An exposed β-strand edge poses a twofold chemical problem: a partner must meet its backbone hydrogen bonds while fitting the side chains on either flank. The target here, the IIA component of an N-acetylgalactosamine-specific PTS system from Mycoplasmatota, offers such an edge between helices bearing both nonpolar and charged groups.

Target sequence: MKVDFIIVGHAKYPEGIKSVLEFVVGIEENVYTYNIDENNEINSLKTKLETHFNNDNAKVIIADIPGGSPHQKAMELAMNNKKQQVIVFGGLSTSAIIDTSIKALLLSPSDFETLKNNCKANFDNIASFTTYYSN

Starting minibinder: MLEFQKEFLSFFKKVEEYYKEKGEDPDIEVSDNGDSFVVVAIASSFDEFEEEYLELVKKREGVI

The predicted pose of the binder on its target:
């Protein structure tokens, strides 16, 4: 199945994540980025994101901040387009995003149920890779 | 966490619990390990909560 992998967030977050995917994984296609910044407000981001709901591709949307306005708008669009195949994440770590992109794009899942299960499996791994050290 | 993130988390936990009590898979997963907050949501699991979500979003309009 075809998948649109969509990264939304503040400032250069989306481009930063896309550049990591290009460098670390070698993914160069089907990754889209939309920003909130000085020149692009939340309604502009929503309008651009809506363009992905005019096709039958599955949508995997990665928002930078859980509960932030990009995440809220992605959820709103998913609810308004219930016939579309949509997965929304908020607050994934960089390593979880890398793994999600491989499972969504490189493995080429055959159907939405398989895509959904692959993406959900990352949830168990996310918390195990955050560490802290101090003197 | 910001207060709005706590409200958002609470809302999605409520939805998750509602469908799990009905014996359904809500396709919603929420993690709060004390350091991070991640929400995964898939559209079909919101049918009974759509209006409540839109009110939550409207209440917090203009937050990060």
């Amino acid at each position: 199945m075809k998948v649109d992998f969509i990264i939304v967030g503040h400032a250069k977050y989306p481009e930063g994540i896309k550049s990591v995917l290009e460098f670390v994984v070698g993914i160069e296609e089907n990754v889209y980025t939309y920003n909130i910044d000085e020149n692009n407000e939340i309604n502009s981001l929503k309008t651009k994101l809506e363009t992905h709901f005019n096709n039958d591709n599955a949508k995997v949307i990665i928002a930078d901040i859980p509960g932030g306005s990009p995440h809220q708008k992605a959820m709103e669009l998913a609810m308004n387009n219930k016939k579309q195949q949509v997965i929304v994440f908020g607050g994934l770590s960089t390593s979880a995003i890398i793994d999600t992109s491989i499972k969504a794009l490189l493995l080429s899942p055959s159907d939405f149920e398989t895509l959904k299960n692959n993406c959900k499996a990352n949830f168990d791994n996310i918390a195990s890779f955050t560490t802290y050290y101090s003197n | 966490m910001l207060e709005f993130q706590k409200e958002f988390l609470s809302f999605f936990k409520k939805v998750e619990e509602y469908y799990k009590e009905k014996g359904e898979d809500p396709d919603i997963e929420v993690s709060d390990n004390g350091d991070s907050f991640v929400v995964v949501a898939i559209a079909s699991s919101f049918d009974e909560f759509e209006e409540e979500y839109l009110e939550l979003v409207k209440k917090r309009e203009g937050v990060i």

The binder pairs its second strand with the target's backbone at Val88 and Gly90, while its helices cover the region around target Met75. It has 64 residues, so every higher residue number belongs to the target. All structures and outcomes are predictions, with no measured affinities behind them. Each mutant is made from the running best, initially the starting design, and its swaps are kept only if it improves on that design.

## Mutant 1: positions 4, 27 and 50

Phe4 to His alters a first-helix contact with target Gly67 and Gln72. Asp27 to Glu alters a loop's salt bridges to Lys116 and Lys120, and Glu50 to Arg the second helix's bridge to Lys82. The modelled interaction gets weaker, and the binder cannot be placed reliably. Repulsion between Arg50 and Lys82 is plausible, though the swaps cannot be separated.

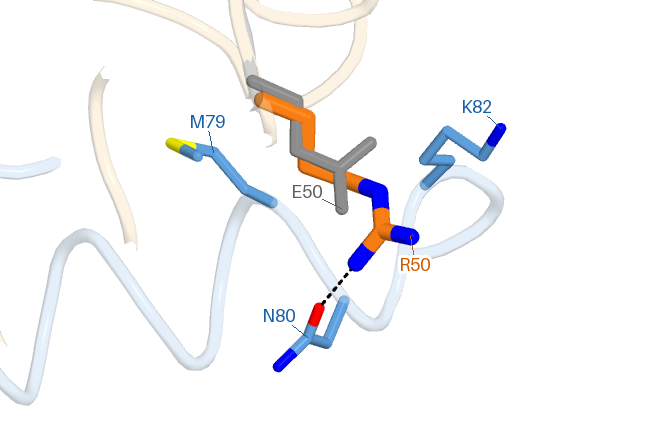
Glu50 to Arg near target Met79 and Lys82, with the old side chain gray, the new one orange and target residues blue. Each close-up shows one of several predicted models, with close polar atoms joined by dashes; the text follows the consensus of the predictions, so the two can differ.

## Mutant 2: position 40

Val40 to Asp replaces a second-strand residue resting against target Phe89 and Phe123. A much weaker modelled interaction follows, with no dependable binding geometry. Stripping water from a carboxylate to bury it against these rings probably costs too much.

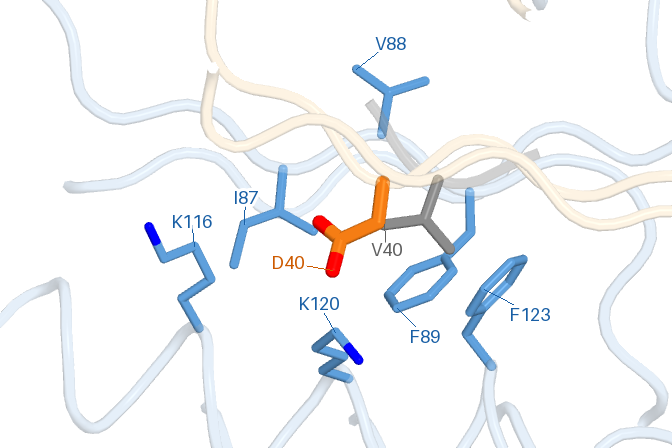
Val40 to Asp beside target Phe89 and Phe123.

## Mutant 3: positions 25, 42 and 50

Asp25 to Asn neutralizes a loop residue grazing target Lys120, Ile42 to Asn changes a second-strand contact with Ile87, Phe112 and Lys116, and Glu50 to Asp shortens Lys82's partner. The modelled interaction weakens, leaving the placement uncertain. An amide may suit Ile42's largely nonpolar surroundings poorly, but any of the swaps could contribute.

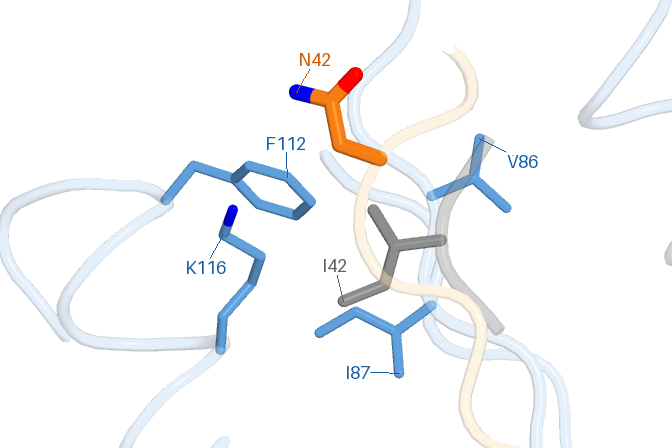
Ile42 to Asn among target Ile87, Phe112 and Lys116.

## Mutant 4: positions 28, 40 and 43

Val40 to Met lengthens the side chain facing target Phe89 and Phe123. With it come Ala43 to Thr, in a loop touching Ala78, and Ile28 to Val, at a first-strand site without lasting target contact. The modelled interaction gets stronger, making this the running best. Met40 keeps both rings and adds Ile87, Cys119 and Lys120, while Thr43 still touches Ala78. Better filling of the pocket between the target's strand and helix is a likely contributor.

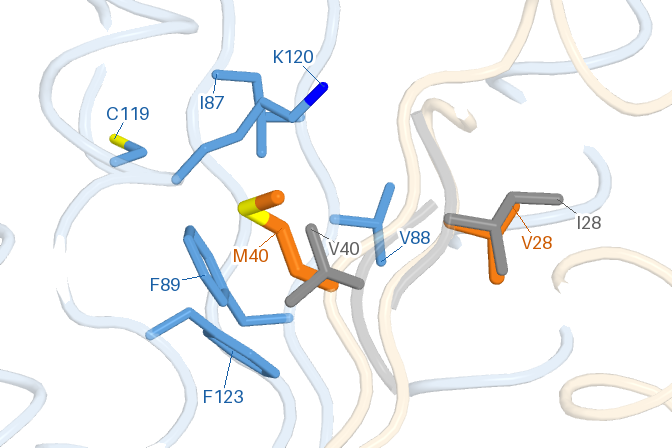
Val40 to Met and Ile28 to Val, with target Ile87, Phe89, Cys119 and Phe123.

## Mutant 5: positions 29, 44 and 57

Glu29 to Leu replaces a first-strand acid touching target Phe123 near Asp124. Val57 to Ser changes a second-helix contact with Gln72, and Ser44 to Gly a loop residue with no regular partner. The modelled interaction becomes much stronger, and all three swaps carry forward. Leu29 lies against Lys120 and Phe123, and Ser57 hydrogen-bonds to Gln72. Relief of repulsion from Asp124 and the new bond may both help.

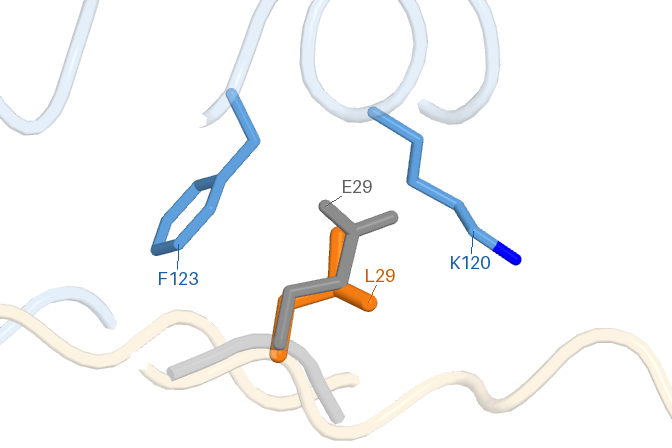
Glu29 to Leu beside target Lys120 and Phe123.

## Mutant 6: position 50

Glu50 to Met replaces the acid that touches target Met79 and pairs with Lys82. The result is a weaker modelled interaction. Met50 still meets Met79, but the salt bridge disappears, as does binder Leu54's contact with Met79. The charge appears to matter.

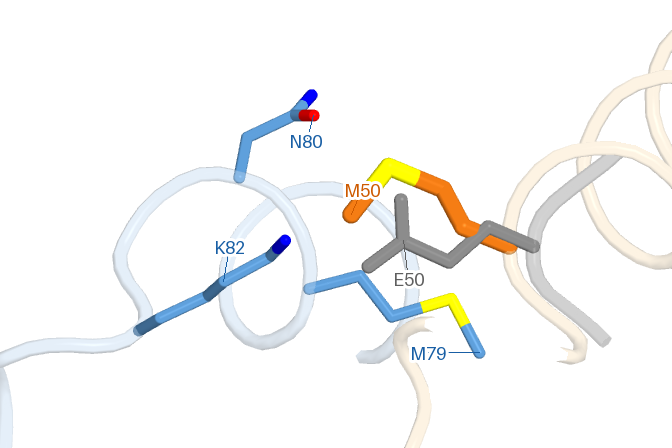
Glu50 to Met near target Met79 and Lys82.

## Mutant 7: positions 41, 46 and 47

Ala41 to Lys enlarges a second-strand residue that touches target Met75 and shares a backbone hydrogen bond with Val88. In the following loop, Phe46 to Ile changes a contact with Met75 and Met79, and Asp47 to Ser a marginal one with Lys82. The modelled interaction is far weaker, and no trustworthy arrangement emerges. Lysine may crowd the paired strands, with the lost ring adding to the cost.

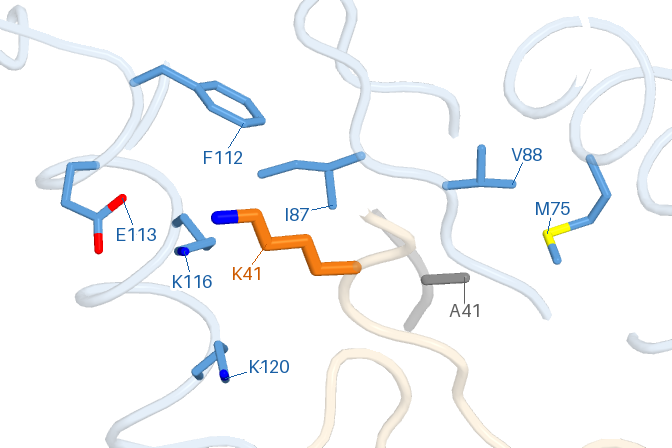
Ala41 to Lys, overlaid on the earlier design's pose, near target Met75 and Val88.

## Mutant 8: position 53

Tyr53 to Gln replaces a second-helix residue that lies across target Gln72, Met75 and Met79 and hydrogen-bonds to Gln72's backbone. This alone makes the modelled interaction much weaker and the binder's position doubtful. Glutamine can form hydrogen bonds, but presumably cannot cover the methionines as an aromatic ring does.

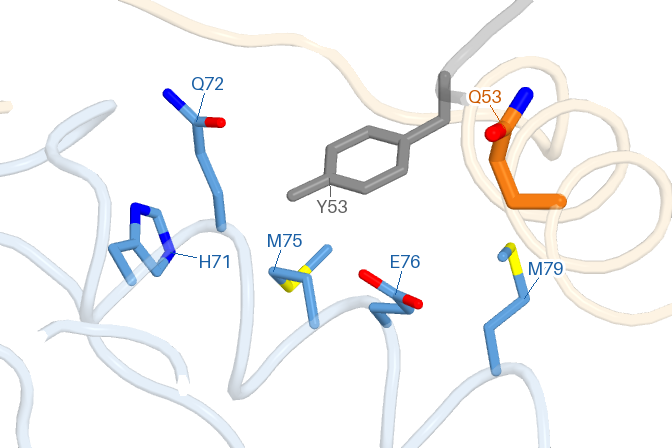
Tyr53 to Gln, overlaid on the earlier design's pose, with target Gln72, Met75 and Met79.

## Mutant 9: position 37

Phe37 to Val shrinks the second-strand side chain resting on target Pro66. The modelled interaction weakens. Val37 only skims Pro66, Gly90 and Gly91, suggesting that it lacks the reach and flat face with which an aromatic ring meets proline.

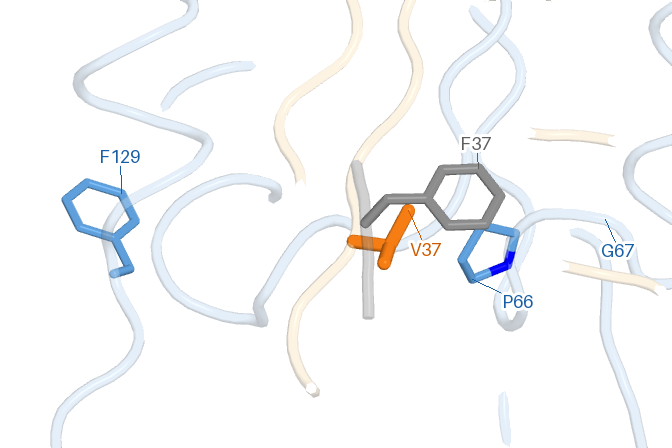
Phe37 to Val near target Pro66 and Gly67.

## Mutant 10: position 40

Met40 to Ser replaces the side chain lying among target Ile87, Phe89, Cys119, Lys120 and Phe123. The modelled interaction gets much weaker. Ser40 reaches only the two phenylalanines. A small polar group probably leaves the pocket underfilled, which supports a role for methionine in the earlier gain.

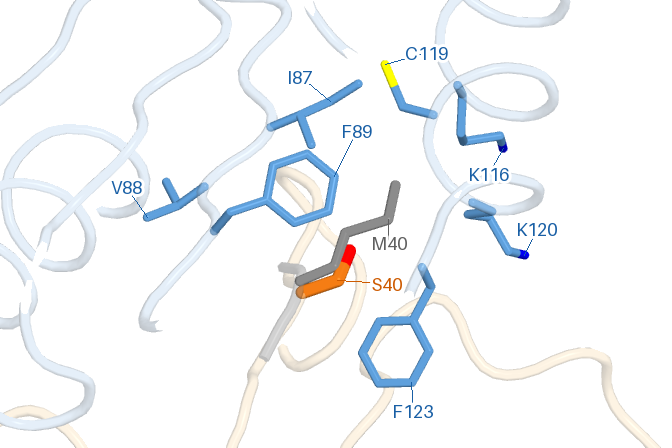
Met40 to Ser among target Ile87, Phe89, Cys119, Lys120 and Phe123.

## Mutant 11: position 43

Thr43 to Tyr replaces a residue that now touches target Lys82 and Val86 and hydrogen-bonds to the backbones of Gln84 and Val86. The modelled interaction comes out weaker. Tyr43 contacts Ala78 and Lys82 but makes none of those bonds, probably because they need a compact residue with its hydroxyl near the main chain.

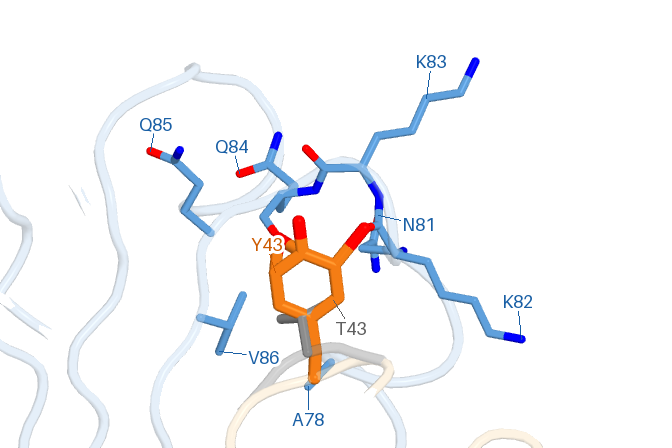
Thr43 to Tyr among target Ala78, Lys82, Gln84 and Val86.

## Mutant 12: positions 8, 37 and 61

Phe8 to Tyr adds a hydroxyl to a first-helix ring touching target Gly67 and Gln72. Phe37 to Arg replaces Pro66's partner, and Glu61 to Asp shortens a loop residue grazing Lys73. Together they greatly weaken the modelled interaction. Tyr8 adds His71 and Asp61 forms a salt bridge with Lys73, but Arg37 scarcely meets Pro66. As with valine, losing the ring at 37 may explain part of the decline.

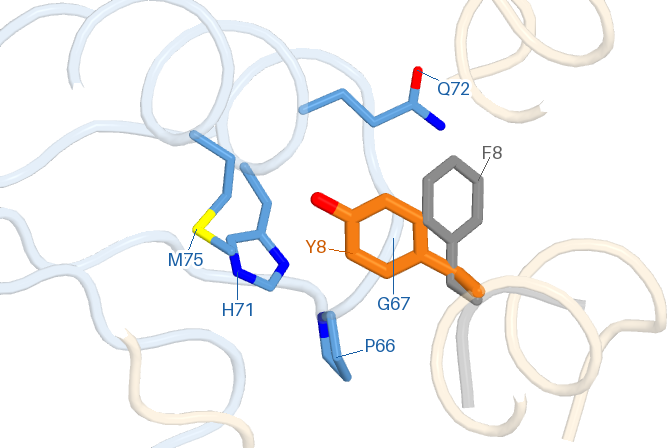
Phe8 to Tyr near target Gly67, His71 and Gln72.

## Mutant 13: positions 25, 30 and 38

Asp25 to Tyr replaces an acid now paired with target Lys120. Val30 to Ala trims a first-strand residue grazing Phe123, and Val38 to Ile enlarges a second-strand contact with Gly91, Phe123 and Ala127. A far weaker modelled interaction results. Tyr25 finds no lasting partner, Ala30 still grazes Phe123, and Ile38 trades Ala127 for Ile126. The lost salt bridge may contribute, as may the hydrogen bond that binder Thr43 and Tyr53 each lose.

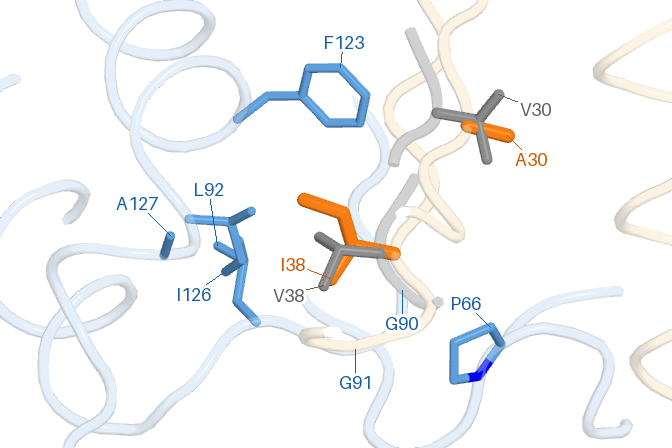
Val38 to Ile and Val30 to Ala near target Gly91, Phe123, Ile126 and Ala127.

## Mutant 14: positions 29, 31 and 40

Leu29 to Tyr changes a contact with target Lys120 and Phe123, Ser31 to Ala a first-strand contact with Phe123, and Met40 to Ile the occupant of the pocket beside Phe89. The modelled interaction weakens sharply. Tyr29 adds a hydrogen bond to Lys120 and Ala31 keeps Phe123, but Ile40 misses Cys119 and Lys120, and binder Pro26 loses its backbone bond to Lys120. Branched isoleucine may lack methionine's reach, though its effect is not isolated.

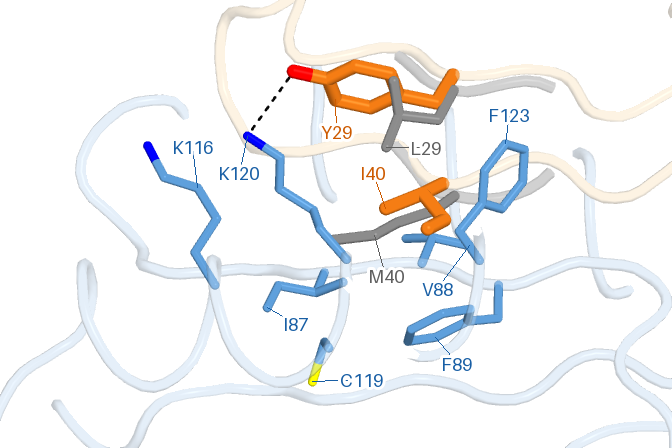
Met40 to Ile and Leu29 to Tyr, with target Phe89, Cys119, Lys120 and Phe123.

## Mutant 15: positions 31, 32 and 38

Ser31 to Tyr enlarges a neighbor of target Phe123, and Asp32 to Met replaces a first-strand acid skimming Phe129. Val38 to Ile again alters the contact with Gly91, Phe123 and Ala127. The modelled interaction is much weaker. Tyr31 adds Ile126, Met32 has no regular partner, and Ile38 loses Ala127. These modest shifts do not explain so large a decline, although Ile38 is shared with mutant 13.

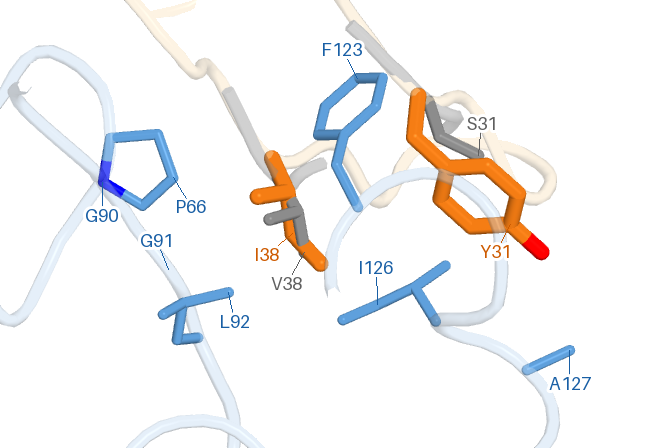
Val38 to Ile and Ser31 to Tyr near target Gly91, Phe123, Ile126 and Ala127.

## Mutant 16: positions 4, 8 and 37

Phe4 to Ile changes a ring on target Gly67 and Gly68, Phe8 to Tyr one on Gly67 and Gln72, and Phe37 to Thr the one on Pro66. The combination leaves the modelled interaction far weaker. Ile4 loses steady contact, Tyr8 keeps its partners, and Thr37 instead touches Ala127 and hydrogen-bonds to Thr130. Uncovering the proline and glycine loop probably outweighs the new bond.

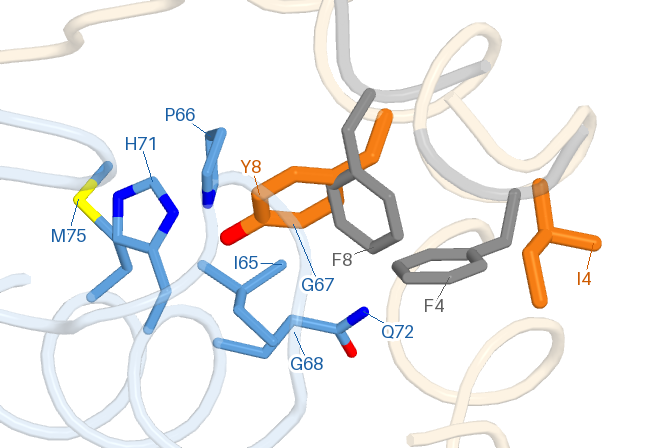
Phe8 to Tyr and Phe4 to Ile near target Pro66, Gly67, Gly68 and Gln72.

## Mutant 17: position 42

Ile42 to Val shortens a side chain touching target Ile87, Phe112, Lys116 and Lys120. The modelled interaction gets stronger, and the swap is kept. Val42 retains only Phe112 and Lys116, while binder Asp27 settles against Lys116. The contacts offer no clear explanation, though a smaller residue that stays nonpolar may fit more easily.

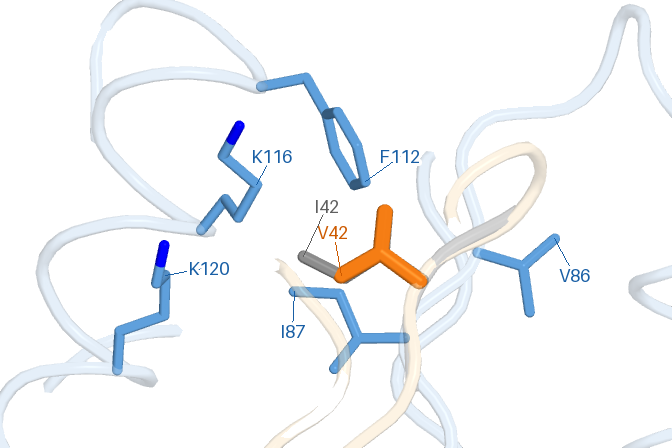
Ile42 to Val among target Ile87, Phe112, Lys116 and Lys120.

## What the target wants

Mutant 17 is the overall best, with a much stronger modelled interaction than the start. It carries Val28, Leu29, Met40, Val42, Thr43, Gly44 and Ser57.

Final minibinder: MLEFQKEFLSFFKKVEEYYKEKGEDPDVLVSDNGDSFVVMAVTGSFDEFEEEYLELSKKREGVI

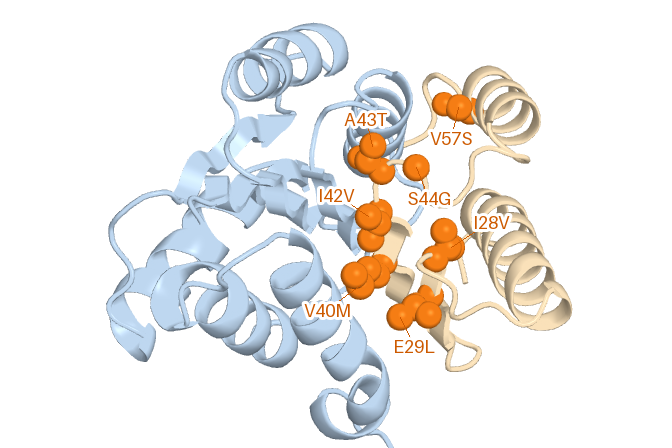
The final complex, with the target pale blue, the binder pale orange and side chains that differ from the start as orange spheres.

The predictions favor a binder whose residues 39, 41 and 43 pair with the backbone of target Gly90, Val88 and Val86. Along that stretch they prefer a long, unbranched nonpolar side chain at 40, a compact nonpolar one at 42 and a small hydrogen-bonding one at 43. Aromatic rings suit one flank, with Tyr53 over target Met75 and Met79 and Phe37 on Pro66, while an acid at 50 suits Lys82.

Evidence from combined swaps, which is less certain, favors Leu29, Ser57, Val38, Ala41, phenylalanines at 4, 8 and 46, and aspartates at 25 and 27 beside the target's lysines. The predictions argue against polar groups at 40 or 42, bulk at 41 or 43, loss of the charge at 50, and trading the interface's aromatic rings for smaller or polar side chains.